# Nanobody mutations at a helical surface of a DUF721 protein

The binder, a nanobody, covers a helical surface of a DUF721 domain-containing protein from Cytophagales, where nonpolar side chains lie among polar and charged ones. Every structure and binding outcome described here is a computational prediction, not a measurement.

Target sequence: MYDKEYNKLPSRRTPDPKPIGEALKAFLDAQKWSVKYESNRLKVDWAKIVGEFVAQQTEKVEIRNKKIFIRVAQPTLRYELLMQKTSIIYRVNSHFGKRMIEDVVLL

Starting nanobody: QVQLQESGGGLVQAGGSLRLSCAASGNIFSIYSMGWYRQAPGKEREFVAGISDGRTIYADSVKGRFTISRDNAKNTVYLQMNSLKPEDTAVYYCAAYLIGEFPSYWGQGTQVTVSS

The predicted pose of the binder on its target:
Amino acid sequence: MYDKEYNKLPSRRTPDPKPIGEALKAFLDAQKWSVKYESNRLKVDWAKIVGEFVAQQTEKVEIRNKKIFIRVAQPTLRYELLMQKTSIIYRVNSHFGKRMIEDVVLL
Amino acid sequence: QVQLQESGGGLVQAGGSLRLSCAASGNIFSIYSMGWYRQAPGKEREFVAGISDGRTIYADSVKGRFTISRDNAKNTVYLQMNSLKPEDTAVYYCAAYLIGEFPSYWGQGTQVTVSS
């Protein structure tokens, strides 16, 4: 009868958690949520940042790796935004209250 | 407030050259970009050339023919226009861009007329 405890496996107790692996995954998941939230807020508030006309002409706007990527339909507007990168950086960062971007890329 | 004054326009034959100047005055310390636009009769104003953060930018229609430069000591931007064509005929406007401001500041314009 000495094997009866061994005939039933002990309750499954995970080994010590993998703190680095779990913490890294939680950090990465939070970063994905934050990026998604900030991307959605950028799209909703784009007109407040650049004005209604520019916003209506914007085909795509996205922040990645501290850069904002902007596509606009009209070539003259694209050149105007290229001329105003510093103002765009200032207004985006001011809108979010932190250093969201360092550069503007016109697609 | 920033004031922009264009000069150097005139009448020139096709194939000729002109040099435009735009002098900035007033609260110029926040100017980080300056450029040129043009508007022909019955057409929308279009970008020509600009200097932004040390980089030059040209519209495709003028690349290789026009050269923009800036003299920071004089707060002046220049547009050297070579190999001029009749389709370059327009009023040329200088623009300046200040940090955090929309819209830009504009000069009153200078007429460039290129005859065939």

Residues are numbered sequentially along each chain, without an antibody numbering scheme. In the starting model, the binder's framework residues Tyr37 and Phe47 rest against the target's Glu80, Tyr79 and Met83. Its three binding loops, CDR1, CDR2 and CDR3, cover the stretch from Tyr79 to Arg91. Each mutant is built on the running best and compared with it, beginning with the starting nanobody.

## S52V, F102I and P103A

With S52V in CDR2 and F102I and P103A in CDR3, the nanobody is more likely to bind, by the model, and this mutant becomes the running best. The binder's Ser52 only grazes the target's Leu82 and Met83, whereas valine packs against Met83. Ile102 keeps the phenylalanine's contacts with the target's Ser87, Ile88 and Arg91, and exchanges Gln84 for nonpolar Val50.

The binder's Pro103 has no lasting contact, but Ala103 forms a backbone hydrogen bond to the target's Gln84, perhaps because alanine has the amide hydrogen that proline lacks. The binder's Tyr37 and Arg45 also reach the target's Thr76. All three mutations look chemically helpful, and their contributions cannot be separated here.

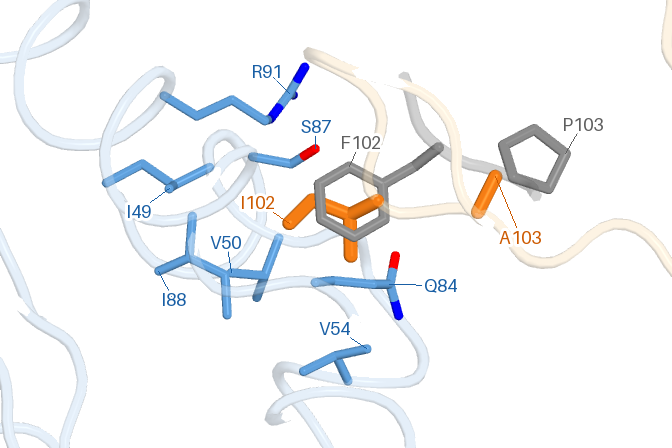
F102I and P103A near the target's Val50, Gln84, Ile88 and Arg91, with old side chains gray, new ones orange and target residues blue. These views use one predicted model apiece and draw its polar contacts as dashes; the description keeps to bonds found in a majority of the models.

## S33A, A59V and Y97L

The model rates the mutant combining S33A, A59V and Y97L far less likely to bind, and the running best stands. No reliable pose emerges, so only the old contacts offer clues. The binder's Ser33, in CDR1, hydrogen-bonds to the backbone of the target's Met83, which an alanine side chain cannot do. Tyr97, in CDR3, lies against the target's Met83 and Gln84, while Ala59, in CDR2, just brushes Tyr79. Losing the hydroxyl or the aromatic ring could each be costly.

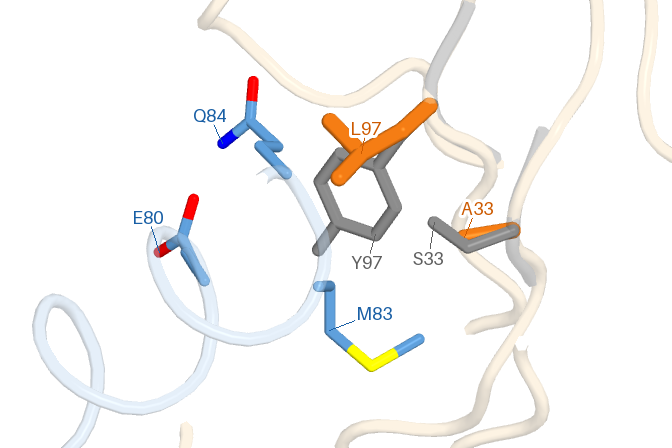
Y97L and S33A, overlaid on the earlier design's pose, beside the target's Glu80, Met83 and Gln84.

## V52T, G100D and I102T

V52T, G100D and I102T together make binding less likely in the model, and none is kept. The binder's Thr52 still packs on the target's Met83 and adds a hydrogen bond to its backbone. In CDR3, Asp100 leans on the target's Tyr90 but lacks the backbone hydrogen bonds that Gly100 makes to Ser87 and Arg91. Thr102 touches the target's Val50, Gly51 and Arg91, giving up Ser87 and Ile88.

The hydrogen bonds from the binder's Ala103 and Ser104 to the target's Gln84 and Glu80 also disappear. A shifted CDR3 may outweigh the new contacts.

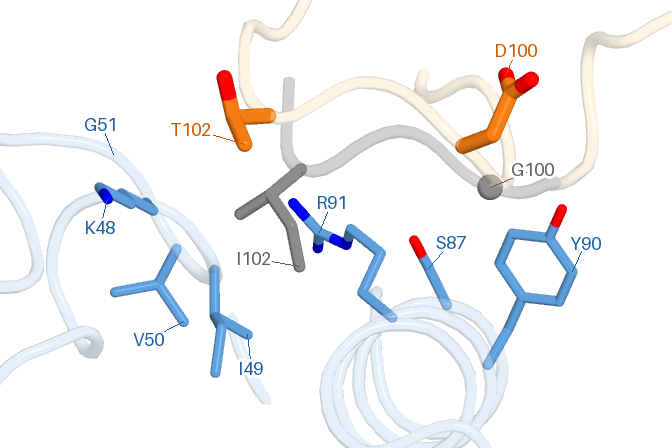
I102T and G100D near the target's Val50, Gly51, Ser87, Tyr90 and Arg91.

## I102E

The single mutation I102E leaves the nanobody far less likely to bind, by the model, and is discarded. The binder's Ile102 sits among the target's Val50, Ser87, Ile88 and Arg91, but the glutamate mutant cannot be placed with confidence. Although Arg91 might seem to invite an acidic partner, this site probably needs nonpolar packing, and burying a charge beside valine and isoleucine is costly.

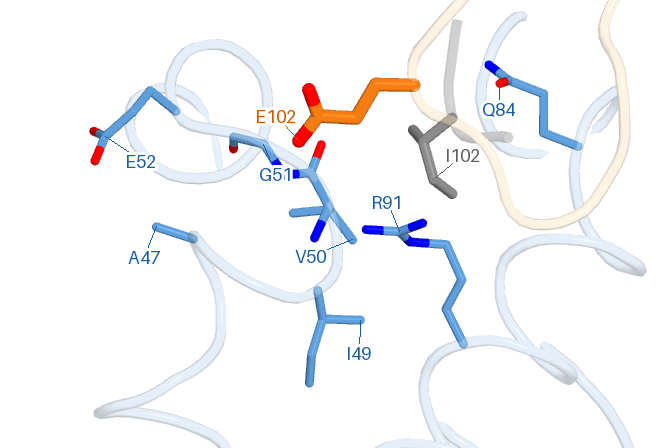
I102E, overlaid on the earlier design's pose, near the target's Ile49, Val50, Gln84 and Arg91.

## G35A

G35A, in CDR1, yields a mutant that the model finds more likely to bind, and it is carried forward. The binder's Gly35 scarcely reaches the target's Met83, whereas the methyl group of alanine packs against it, probably filling a small gap. Nearby, the binder's Ile57 gains contact with Met83 as Ser33 loses its packing there, and Tyr97 extends to the target's Glu80.

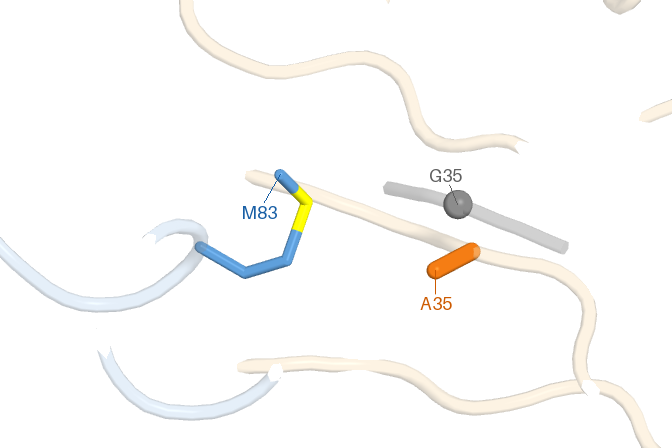
G35A beside the target's Met83.

## D53G

Binding becomes far less likely, by the model, with D53G in CDR2, so Asp53 stays. In the running best, this binder residue only skims the target's Thr86, and glycine makes no persistent contact. Elsewhere, the binder loses Tyr32 packing on Thr86, Ile57 packing on Met83 and the Gly100 hydrogen bond to Arg91. The direct contact is too slight to explain so large a drop; the aspartate may help hold the loop in shape.

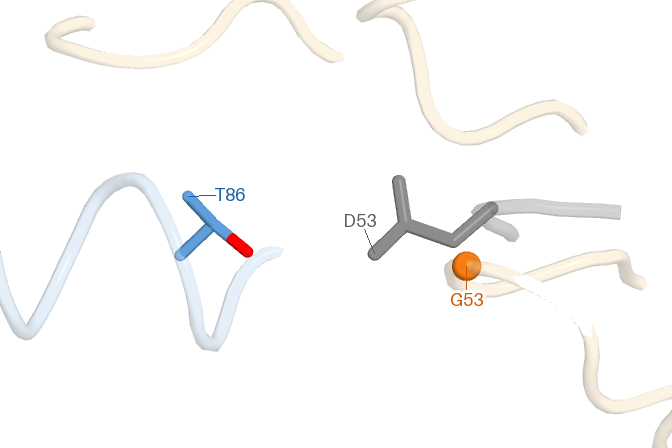
D53G near the target's Thr86.

## I102F and A103P

Restoring the starting CDR3 residues with I102F and A103P gives a mutant predicted to be far less likely to bind, and the running best is unchanged. The model finds no dependable pose. The mutations replace the isoleucine that packs on the target's Val50, Ile88 and Arg91, and the alanine whose backbone bonds to Gln84. Because Val52 remains, this supports the value of Ile102 and Ala103 as a pair, without showing which matters more.

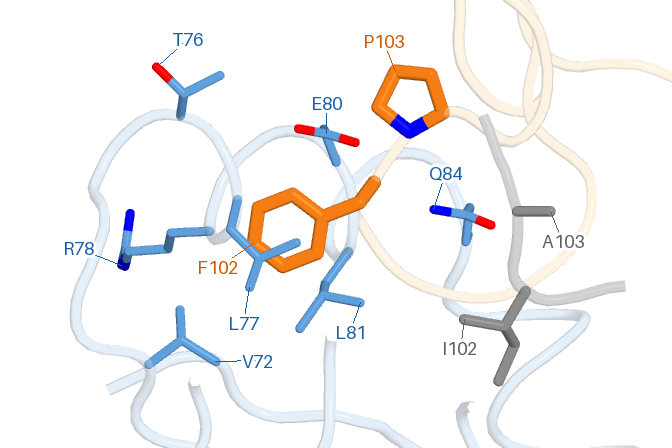
I102F and A103P, overlaid on the earlier design's pose, with the target's Thr76, Leu77, Glu80, Leu81 and Gln84.

## I57Y and E101T

The mutant carrying I57Y and E101T is far less likely to bind, by the model, and is set aside. Its placement on the target is uncertain. In the running best, Ile57 of CDR2 packs on the target's Leu82 and Met83, where tyrosine may be too bulky. Glu101 of CDR3 bonds to the target's Ser87 through its backbone, and a branched threonine could alter that geometry. Either mutation could be responsible.

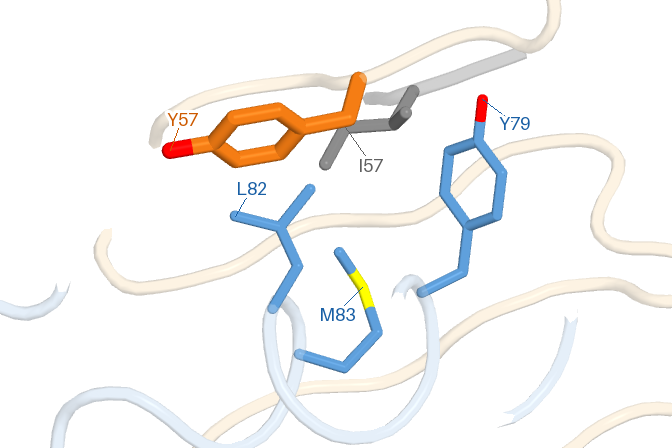
I57Y beside the target's Tyr79, Leu82 and Met83.

## Y32D, V52R and Y97F

Combining Y32D, V52R and Y97F makes the nanobody far less likely to bind in the model, and the combination is dropped. The binder's Tyr32, in CDR1, packs on the target's Gln84 and Thr86 and hydrogen-bonds to Ser87 and the backbone of Met83 and Gln84. Asp32 merely grazes Thr86. The binder's Phe97 preserves the tyrosine's packing on Glu80, Met83 and Gln84.

Arg52 trades the valine's packing on the target's Met83 for a hydrogen bond to Thr86, and the binder's Ala35 and Ile57 lose Met83 as well. Poorer enclosure of this methionine is a plausible cause, though no mutation is isolated.

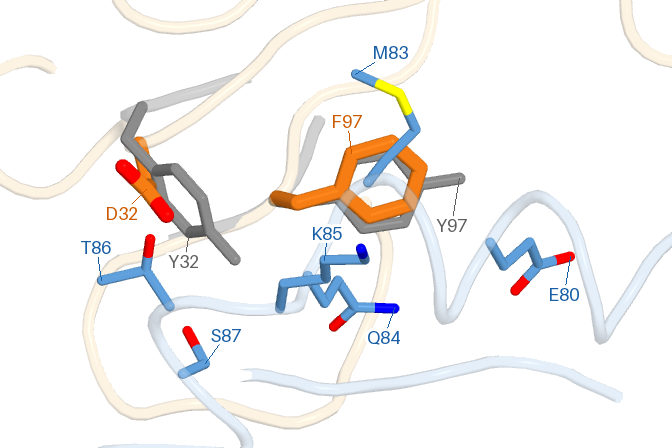
Y97F and Y32D near the target's Glu80, Met83, Gln84, Thr86 and Ser87.

## S33R

With S33R alone, the model judges binding far less likely, and serine is retained. The binder's Ser33 hydrogen-bonds to the backbone of the target's Met83, while the arginine mutant has no convincing pose. A long, charged side chain probably cannot fit so close to the target helix.

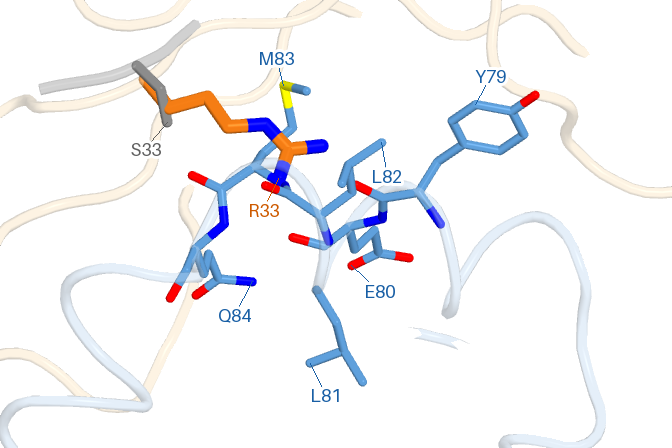
S33R, overlaid on the earlier design's pose, beside the target's residues Tyr79 to Gln84.

## Y32T, S33F and G50L

Y32T, S33F and G50L produce a mutant that is far less likely to bind, according to the model, leaving the running best in place. No pose is well defined. The mutations remove the binder's Tyr32 ring and Ser33 hydroxyl, both engaged with the target around Met83. They also add bulk at position 33 and at CDR2 position 50, where glycine lightly touches Met83. Crowding around the methionine is a reasonable inference.

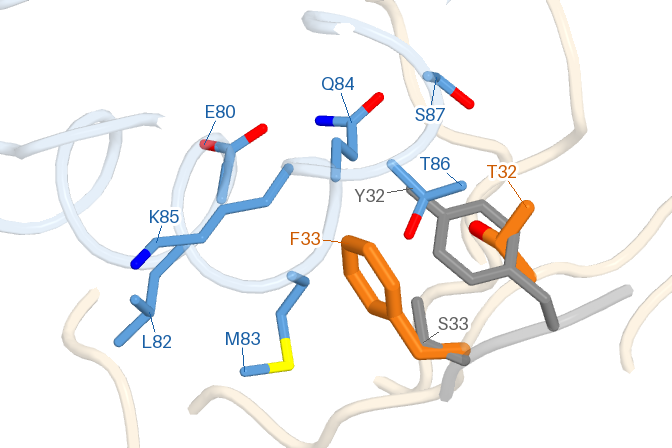
Y32T and S33F, overlaid on the earlier design's pose, near the target's Met83, Gln84, Thr86 and Ser87.

## Y32D and S33N

Pairing Y32D with S33N makes the nanobody more likely to bind, by the model, and this is the new running best. The binder's Asn33 preserves the hydrogen bond to the backbone of the target's Met83. Asp32 again gives up the tyrosine's network for a glancing contact with Thr86, and the binder's Ile57 loses Met83.

The contacts do not explain the gain. They do show that the Tyr32 network is dispensable here, which suggests that V52R or Y97F contributes to the drop in the earlier Y32D mutant.

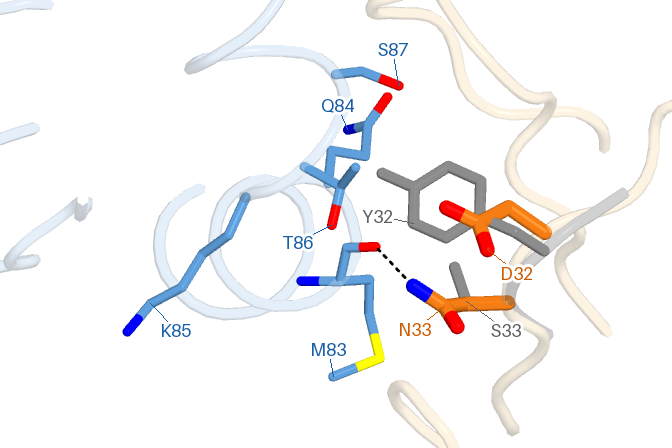
Y32D and S33N beside the target's residues Met83 to Ser87.

## M34Y and Y97S

By the model, the mutant with M34Y and Y97S is less likely to bind, and neither mutation is adopted. The binder's CDR1 position 34 hardly contacts the target's Met83 with either side chain. Ser97 packs on Met83 and hydrogen-bonds to its backbone, but loses the tyrosine's packing on Glu80 and Gln84. The binder's Asn33 and Ser104 gain contacts with Met83 and Gln84, respectively. These may not compensate for the missing ring, although Tyr34 could also disturb the nanobody's fold.

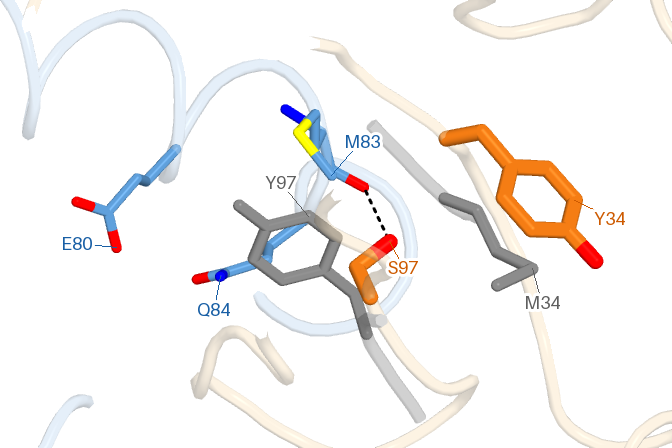
Y97S and M34Y near the target's Glu80, Met83 and Gln84.

## I99F

I99F, in CDR3, is more likely to bind in the model's assessment and takes over as the running best. The binder's Ile99 only brushes the target's Ser87, whereas phenylalanine packs on Thr86 and Tyr90. The larger ring probably covers surface that isoleucine leaves exposed. The binder's Tyr37 also gains a hydrogen bond to the Glu80 backbone, and Ile102 packs on Ser87, while Glu101 loses its bond to that serine.

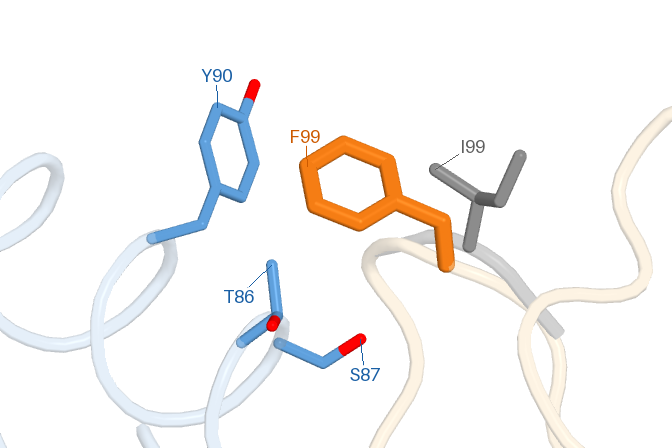
I99F beside the target's Thr86, Ser87 and Tyr90.

## F99Q and I102N

Introducing F99Q and I102N renders the nanobody far less likely to bind, by the model, and the running best holds. The mutant lacks a trustworthy pose. Polar amides replace the binder's Phe99, which covers the target's Thr86 and Tyr90, and Ile102, which meets Val50, Ser87, Ile88 and Arg91. The result is consistent with a need for nonpolar packing by CDR3, though it does not separate the positions.

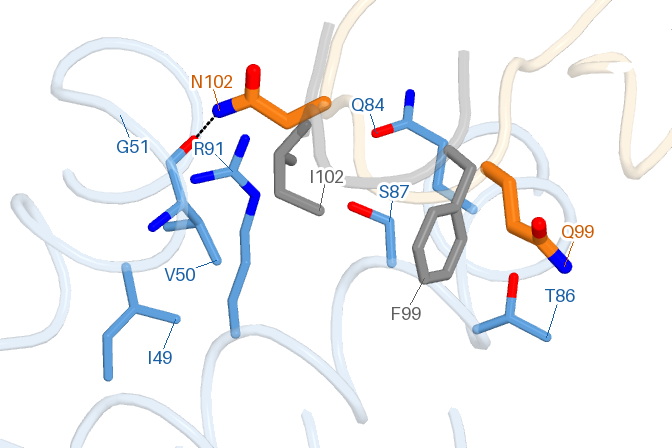
I102N and F99Q near the target's Val50, Thr86, Ser87 and Arg91.

## Y97V

The model makes the Y97V mutant far less likely to bind, so Tyr97 is kept. The binder's Val97 still packs on the target's Met83 and Gln84 but no longer reaches Glu80. Hydrogen bonds from the binder's Tyr37 and Ser104 to Glu80, and from Ala103 to Gln84, vanish, while Glu101 regains Ser87. Valine and serine both lose Glu80, suggesting that the tyrosine's reach matters.

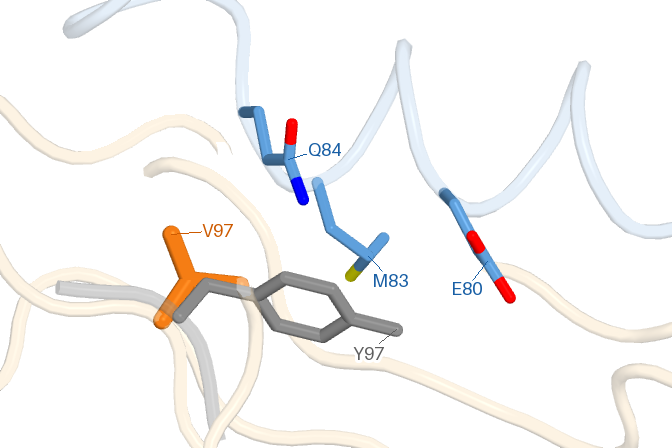
Y97V beside the target's Glu80, Met83 and Gln84.

## The final design

The best design overall carries Y32D, S33N, G35A, S52V, I99F, F102I and P103A. It has a confidently predicted interface and is far more likely to bind than the starting nanobody, by the model.

Final sequence: QVQLQESGGGLVQAGGSLRLSCAASGNIFSIDNMAWYRQAPGKEREFVAGIVDGRTIYADSVKGRFTISRDNAKNTVYLQMNSLKPEDTAVYYCAAYLFGEIASYWGQGTQVTVSS

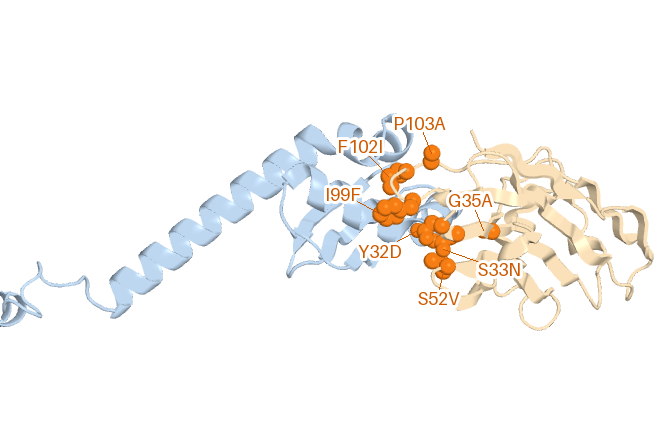
The whole final complex, with the target pale blue, the binder pale orange and side chains that differ from the start as orange spheres.

## What this target wants from a binder

The predictions favor close packing around the target's Met83, supplied by the binder's Ala35, Phe47, Val52 and Tyr97, with Ile57 on neighboring Leu82. Binder position 33 suits a compact polar side chain, asparagine or serine, that bonds to the Met83 backbone. Tyr97 also spans the target's Glu80 and Gln84, while framework residues Tyr37, Arg45 and Phe47 hold the region from Thr76 to Glu80.

In CDR3, the model prefers an aromatic ring at 99 against the target's Thr86 and Tyr90, and isoleucine at 102 against Val50, Ile88 and Arg91. The binder's Gly100 and Ala103 supply backbone hydrogen bonds, and Ser104 bonds to the target's Glu80.

The clearest things to avoid, each tested alone, are arginine at binder position 33, glycine at 53, valine at 97 and glutamate at 102. With less certainty, combined mutants also argue against bulky residues crowding the target's Met83, polar residues at binder positions 99 and 102, and proline at 103.